# Mutations in a minibinder against 5'-methylthioadenosine phosphorylase

The target is 5'-methylthioadenosine phosphorylase from Alphaproteobacteria.

Target sequence: MPTVSCNSGLTFEIIPQTTALLVIDLQRDFLDPDGFIASYGDDISTMRSIIPNAVALIQAARAADTTVIHTREGYAPDLSDMHAMKRERGVAGRSGPLGRFLIRGEAGHAHIAECRPSTGELIVDKPGFGSFYRTDLEQVLNDRGIDRLILFGVTTQCCVSSTLREAVDRGLRCLTVEDACAATTPELHNAAIQMIYGENNLFGWVSDAARVLAALTPLPT

Starting binder: SEEEREKKMKRFLRTNLMILEVLGDDFDKYLEVLIEEYGKSFKNDPALFKAAFLIKEFYEEHKDSEESVTSDENVSKLLEIVRENL

The predicted pose of the binder on its target:
Amino acid sequence: MPTVSCNSGLTFEIIPQTTALLVIDLQRDFLDPDGFIASYGDDISTMRSIIPNAVALIQAARAADTTVIHTREGYAPDLSDMHAMKRERGVAGRSGPLGRFLIRGEAGHAHIAECRPSTGELIVDKPGFGSFYRTDLEQVLNDRGIDRLILFGVTTQCCVSSTLREAVDRGLRCLTVEDACAATTPELHNAAIQMIYGENNLFGWVSDAARVLAALTPLPT
Amino acid sequence: SEEEREKKMKRFLRTNLMILEVLGDDFDKYLEVLIEEYGKSFKNDPALFKAAFLIKEFYEEHKDSEESVTSDENVSKLLEIVRENL
Repeated sequence: MPTVSCNSGLTFEIIPQTTALLVIDLQRDFLDPDGFIASYGDDISTMRSIIPNAVALIQAARAADTTVIHTREGYAPDLSDMHAMKRERGVAGRSGPLGRFLIRGEAGHAHIAECRPSTGELIVDKPGFGSFYRTDLEQVLNDRGIDRLILFGVTTQCCVSSTLREAVDRGLRCLTVEDACAATTPELHNAAIQMIYGENNLFGWVSDAARVLAALTPLPT
Repeated sequence: SEEEREKKMKRFLRTNLMILEVLGDDFDKYLEVLIEEYGKSFKNDPALFKAAFLIKEFYEEHKDSEESVTSDENVSKLLEIVRENL
């Protein structure tokens, strides 16, 4: 049974039938050079640096017949599925090069070409930061008997962290792939990762892409 | 069955070739992890280290060809190389 060496001497057991990759918000508006975040003036080079690891993880999971689930953050065109507090703070719906930022049906909402979902892989369109909030994700995981998640994507402190906390409170065993996650700053990234294990590993396992890849591609015996 | 073993080995080889292609400059980090993890399970068997290097050598020879390195032809060629050396 493949295992992943993790932080604190822990090991995470990959059980093929009950494990899913949860690929969080690898969307054009966040990551493409012609997307909203880049046009807003932010340096996306750190976030883009995780793309090779994400591609490798997704392709290795497919080759291992491991379930792959992709999320997208997005809102209705009139923002009716956003609470007023969030509408007041955010930039969702502002015009950008790929349409309105994070609006379902617009080009920027779509996944990046490098990590395009395959036919049969679930896409979770979430109107918030966590992937369980107002989505079918919990029901889908239960229906498929999935009790283990391997999480990665953007951003480490926001949608990844919110999703992880929602998953842990639902009893899911979660491994976060730290070098397949990114934030806009290394300080936010490092803090979010440390919060996973810093109090007796309460939020679960942390490892890197290389170790997860090795476990997904065991030598045949 | 022998057919199932061959299918599993081809899948393993194709996946590692894909990982090499995707990771580029970060491949050596992955290779070090692969060797370390196999060493724990196989007590530093020299054939394991040889398999990892055969995969890398094959990738380097074929990465610039017109045919995809992960094509059925290339995976079959690599399988024969591995069989002859393990």

Every structure and binding outcome here is a computed prediction, not a measurement.

## Central contacts of binder helices 1 and 2

Changing the binder from M to Y at position 18 and I to V at position 19 is predicted to make it bind less strongly. Y18 keeps the contact with target Q59 and adds V55, while V19 still meets target L213. Nearby, binder V22 and L23 lose target A56 and P52 respectively, suggesting a poorer fit along the helix. The starting design remains the current lead.

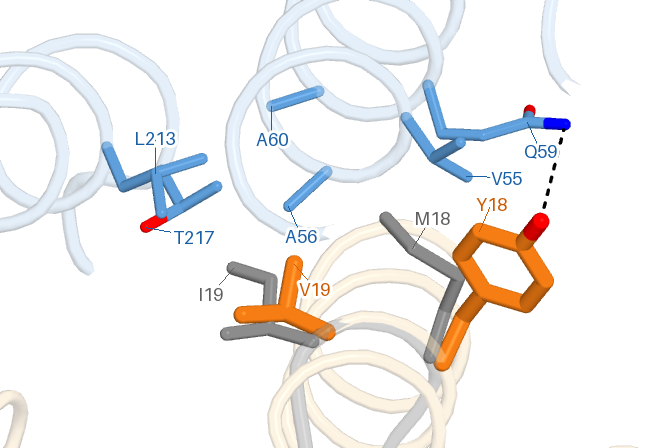
M to Y at position 18 and I to V at position 19 near target V55, Q59 and L213, with old side chains gray, new ones orange and target residues blue. These views use one predicted model apiece and draw its polar contacts as dashes; the text goes by what most predictions agree on, which may be fewer bonds.

For N to Q at position 16 with V to F at position 33, the predicted verdict is a greatly impaired binder. Position 16 still grazes target T217, and position 33 still meets target A210 and R211. However, binder Y30 loses target A214 and its hydrogen bond to T217, perhaps because the added ring crowds it. Neither mutation is kept.

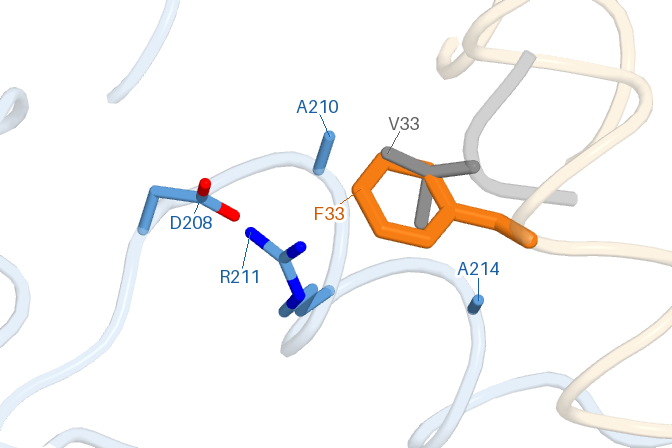
V to F at position 33 beside target A210, R211 and A214.

Pairing N to Q at position 16 with A to M at position 51 boosts predicted affinity, giving a new lead. The longer Q16 hydrogen-bonds to target T217, and M51 reaches target L219, where alanine had no stable contact. Y30 loses the same contacts as in the previous mutant, so that loss alone is unlikely to explain the earlier decline.

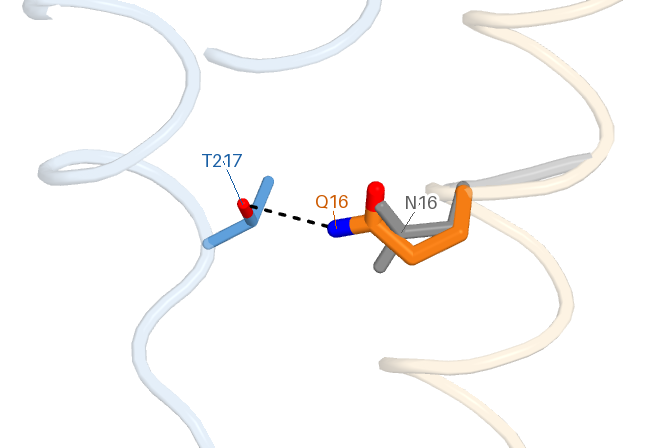
N to Q at position 16 beside target T217.

## The end of helix 1 and the loop after helix 2

V to A at position 22 with F to K at position 53 is expected to make binding stronger than in the current lead, and both are kept. A22 gives up target P52 but retains V55 and A56, and binder L23 gains target N53 and A56. The smaller side chain may let its neighbor settle closer. Binder position 53 has no lasting contact either way, though an indirect contribution is possible.

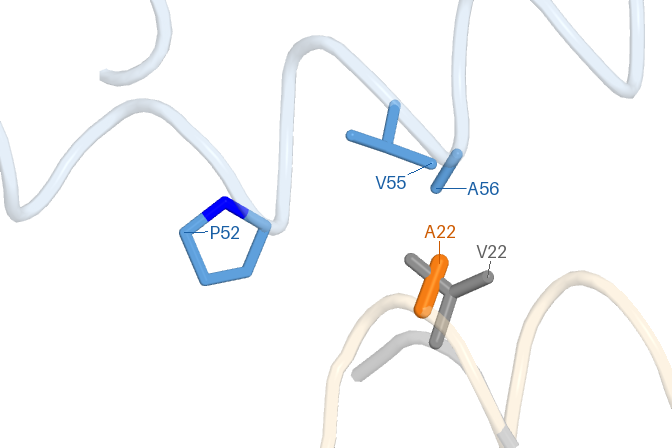
V to A at position 22 near target P52, V55 and A56.

The mutant carrying K to E at position 40 and S to D at position 76 is judged a weaker binder in the model and is dropped. K40 hydrogen-bonds to target S5, whereas E40 finds no stable partner. Position 76 stays out of the interface, so the lost bond is the more direct explanation.

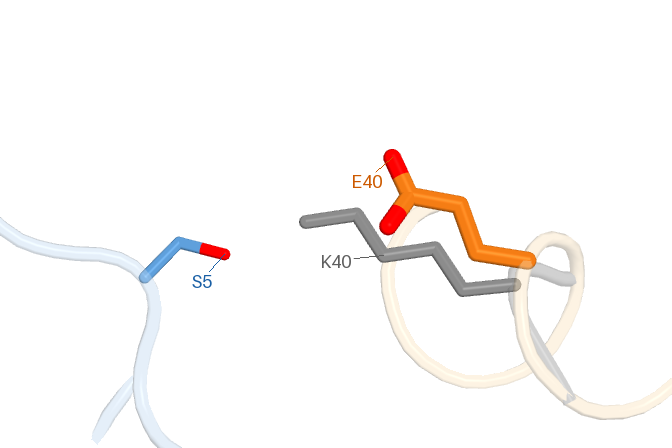
K to E at position 40 near target S5.

Q to Y at position 16 with L to F at position 23 severely compromises predicted affinity, and the lead stands. In the lead, Q16 bonds to target T217 and L23 lies against target N53 and A56. The mutant cannot be placed reliably on the target, so crowding by the rings is only a conjecture.

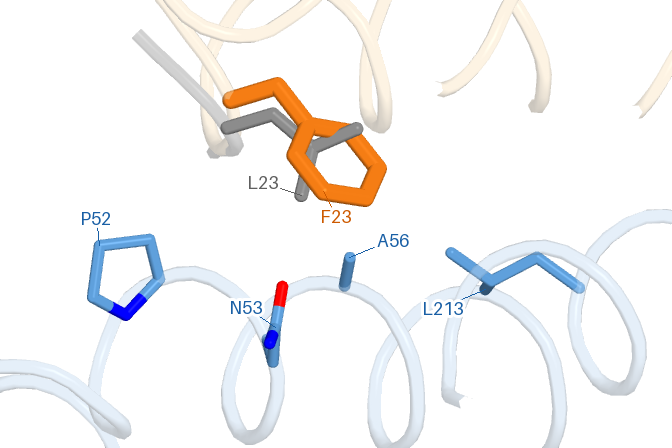
L to F at position 23, with target P52, N53, A56 and L213.

## The target's C-terminal loop and the helix around target A56

K to I at position 8, A to G at position 22 and Y to E at position 38 are predicted to leave binding weaker, and none is retained. I8 still contacts target P220, but G22 only brushes target P52 and V55, giving up alanine's hold on V55 and A56. E38 stays against target P218 and L219, with its backbone hydrogen bond moving from T217 to L219. Glycine's low helix propensity or a charge beside nonpolar residues could be responsible.

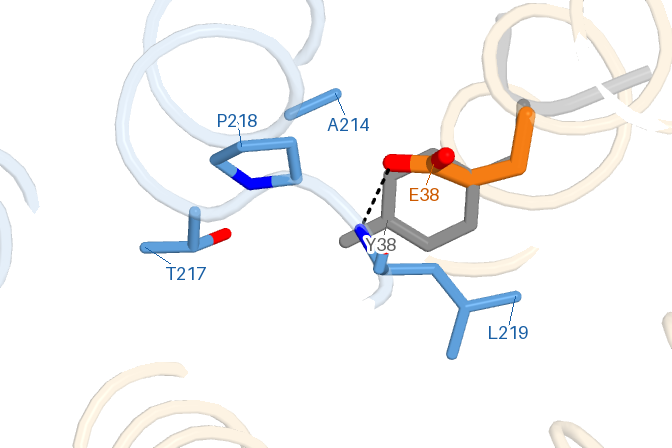
Y to E at position 38 beside target T217, P218 and L219.

For K to R at position 7, A to V at position 22 and H to N at position 62, the computed verdict is impaired binding, and the lead is unchanged. Positions 7 and 62 make no persistent contacts. V22 regains target P52, but binder L23 loses target N53 and A56. This reverses the earlier gain and supports the inference that valine holds its neighbor away.

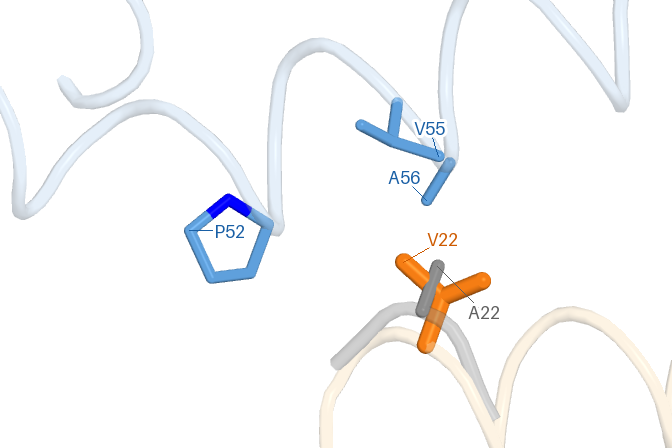
A to V at position 22 near target P52, V55 and A56.

M to Q at position 9, E to L at position 36 and Y to V at position 38 sharply reduce predicted affinity and are discarded. Q9 only skims target P220, which methionine contacts fully, and L36 forfeits the salt bridge to target R211. V38 keeps target L219 but loses P218 and the hydrogen bond to the T217 backbone, consistent with its short, nonpolar side chain. Any of these losses may contribute.

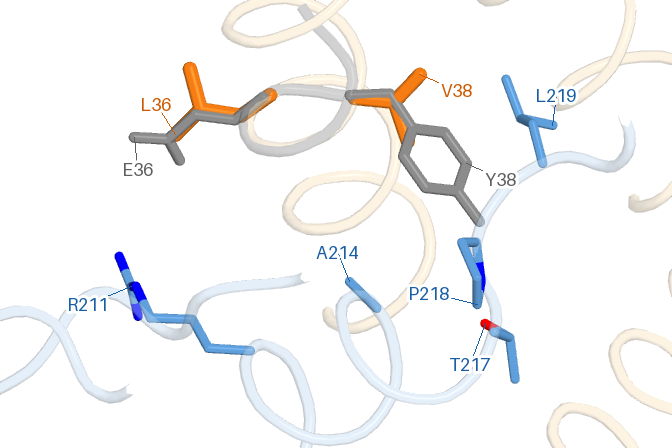
Y to V at position 38 and E to L at position 36, with target R211, T217, P218 and L219.

## The surface from target A210 to P220

R to W at position 11, T to E at position 15 and E to D at position 37 are expected to make binding far weaker, so the lead is retained. In the lead, R11 grazes target A63, T15 rests against it, and E37 engages target S5, R211 and A214. No dependable bound structure emerges for the mutant, so its contacts cannot explain the result.

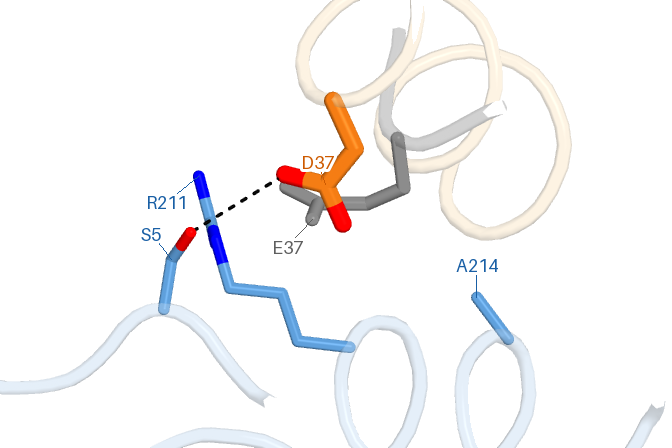
E to D at position 37, with target S5, R211 and A214.

The mutant with L to Q at position 23, Y to F at position 30 and E to M at position 36 is modelled as a much poorer binder and is set aside. The binder shifts, and position 23 moves from target N53 and A56 to A210. F30 loses tyrosine's contacts with target A210 and L213, and neutral M36 cannot form the salt bridge to target R211. Helix 2 thus appears less well anchored.

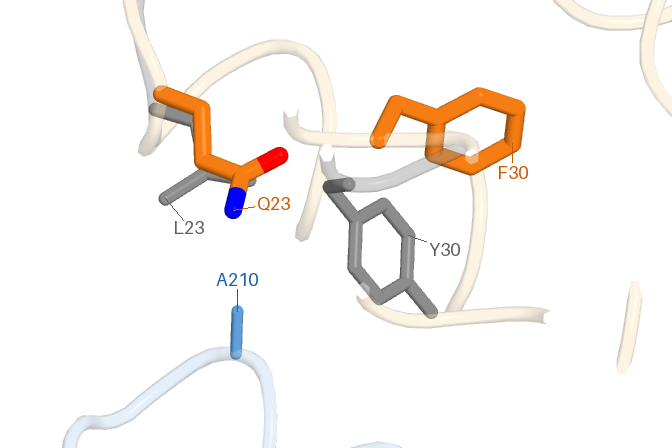
L to Q at position 23 and Y to F at position 30 near target A210, with the old binder overlaid on the new pose.

M to Y at position 9 with F to A at position 12 compromises predicted affinity, and neither is kept. Y9 preserves the contact with target P220. F12 spans target P218, L219 and P220, whereas A12 reaches only P220, and binder Y38 loses its bond to the target T217 backbone. A broad side chain at position 12 probably suits this nonpolar loop better.

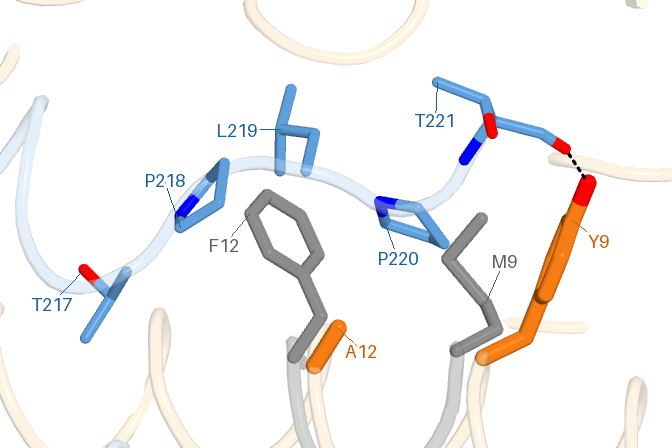
F to A at position 12 and M to Y at position 9 beside target P218, L219 and P220.

K to A at position 8, I to A at position 35 and E to T at position 37 are predicted to make binding stronger, and this mutant becomes the lead. A8 largely releases target P220, and position 35 remains outside the interface. T37 trades glutamate's bonds to target S5 and R211 for a seat against A214 and A215. The binder shifts: Q16 loses its bond to target T217, while binder R11 gains contact with T217 and a hydrogen bond to the target L216 backbone. Compact threonine may permit this arrangement, but its effect is not isolated.

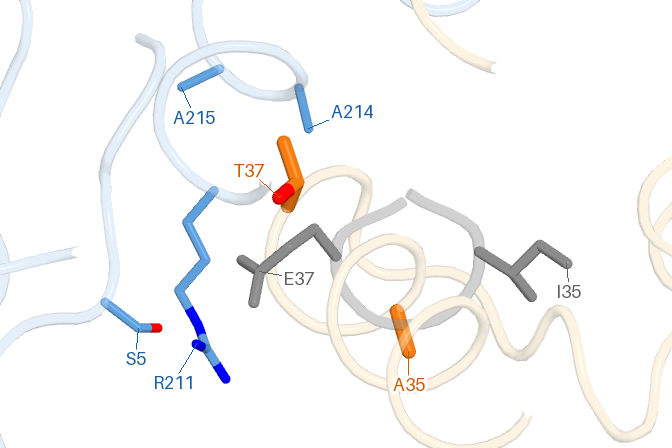
E to T at position 37 and I to A at position 35, with target S5, R211, A214 and A215.

For M to F at position 9 with T to L at position 15, the predicted verdict is greatly impaired binding, and the lead holds. F9 still meets target P220. L15 exchanges target L213 for A60 and lacks the hydroxyl with which threonine can bond to target T217. Binder R11 also loses its bond to target L216, suggesting that leucine disrupts a small polar cluster.

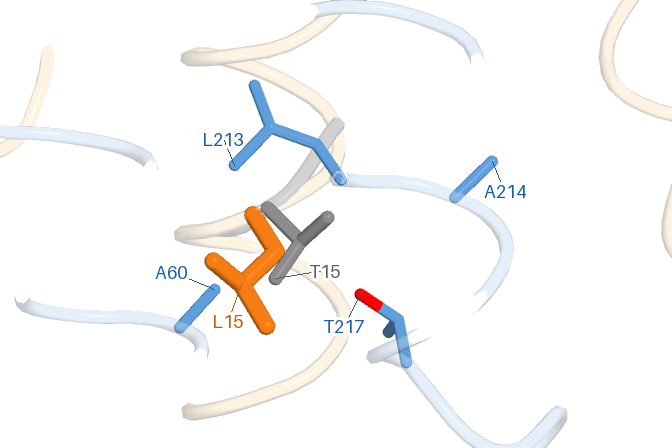
T to L at position 15 among target A60, L213 and T217.

A to V at position 22 with T to E at position 37 severely lowers predicted affinity and is not adopted. A22 only grazes the target, whereas V22 contacts target P52, V55 and A56. E37 bonds to target S5 instead of resting on A214 and A215. The binder shifts again and R11 loses target A63, L216 and T217, so the larger residues seem to undo the lead's arrangement.

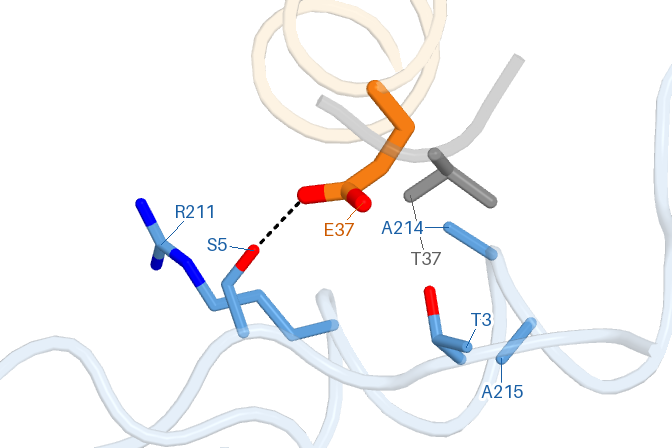
T to E at position 37, with target S5, R211, A214 and A215.

## The whole interface

The best design is the lead carrying A8, Q16, A22, A35, T37, M51 and K53. It is predicted to bind far better than the starting design, with a confidently modelled interface.

Final sequence: SEEEREKAMKRFLRTQLMILEALGDDFDKYLEVLAETYGKSFKNDPALFKMAKLIKEFYEEHKDSEESVTSDENVSKLLEIVRENL

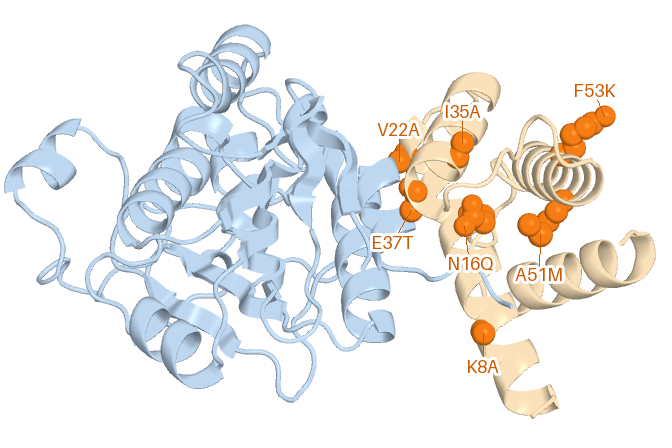
The final complex, with the target pale blue, the binder pale orange and side chains that differ from the start as orange spheres.

The predictions favor a binder that grips the target's last helix and the loop after it. Nonpolar binder residues M18, I19, L23 and V33 cover the patch formed by target A56, A210, L213 and A214. Binder M9 and the aromatic F12 and Y38 enclose target P218 to P220. Hydrogen-bond donors at binder positions 11, 15 and 38 engage target A214, L216 and T217. Acidic E32 and E36 pair with target R211, and K40 lies against target L219. Compact residues, alanine at 22 and threonine at 37, appear to allow a close fit.

Because the mutations come in groups, individual cautions are inferences. The predictions disfavor removing the rings at binder positions 12 and 38, neutralizing 36, reversing the charge at 40, replacing threonine at 15 with leucine or glutamate, adding rings at 23 or 33, and placing valine or glycine at 22.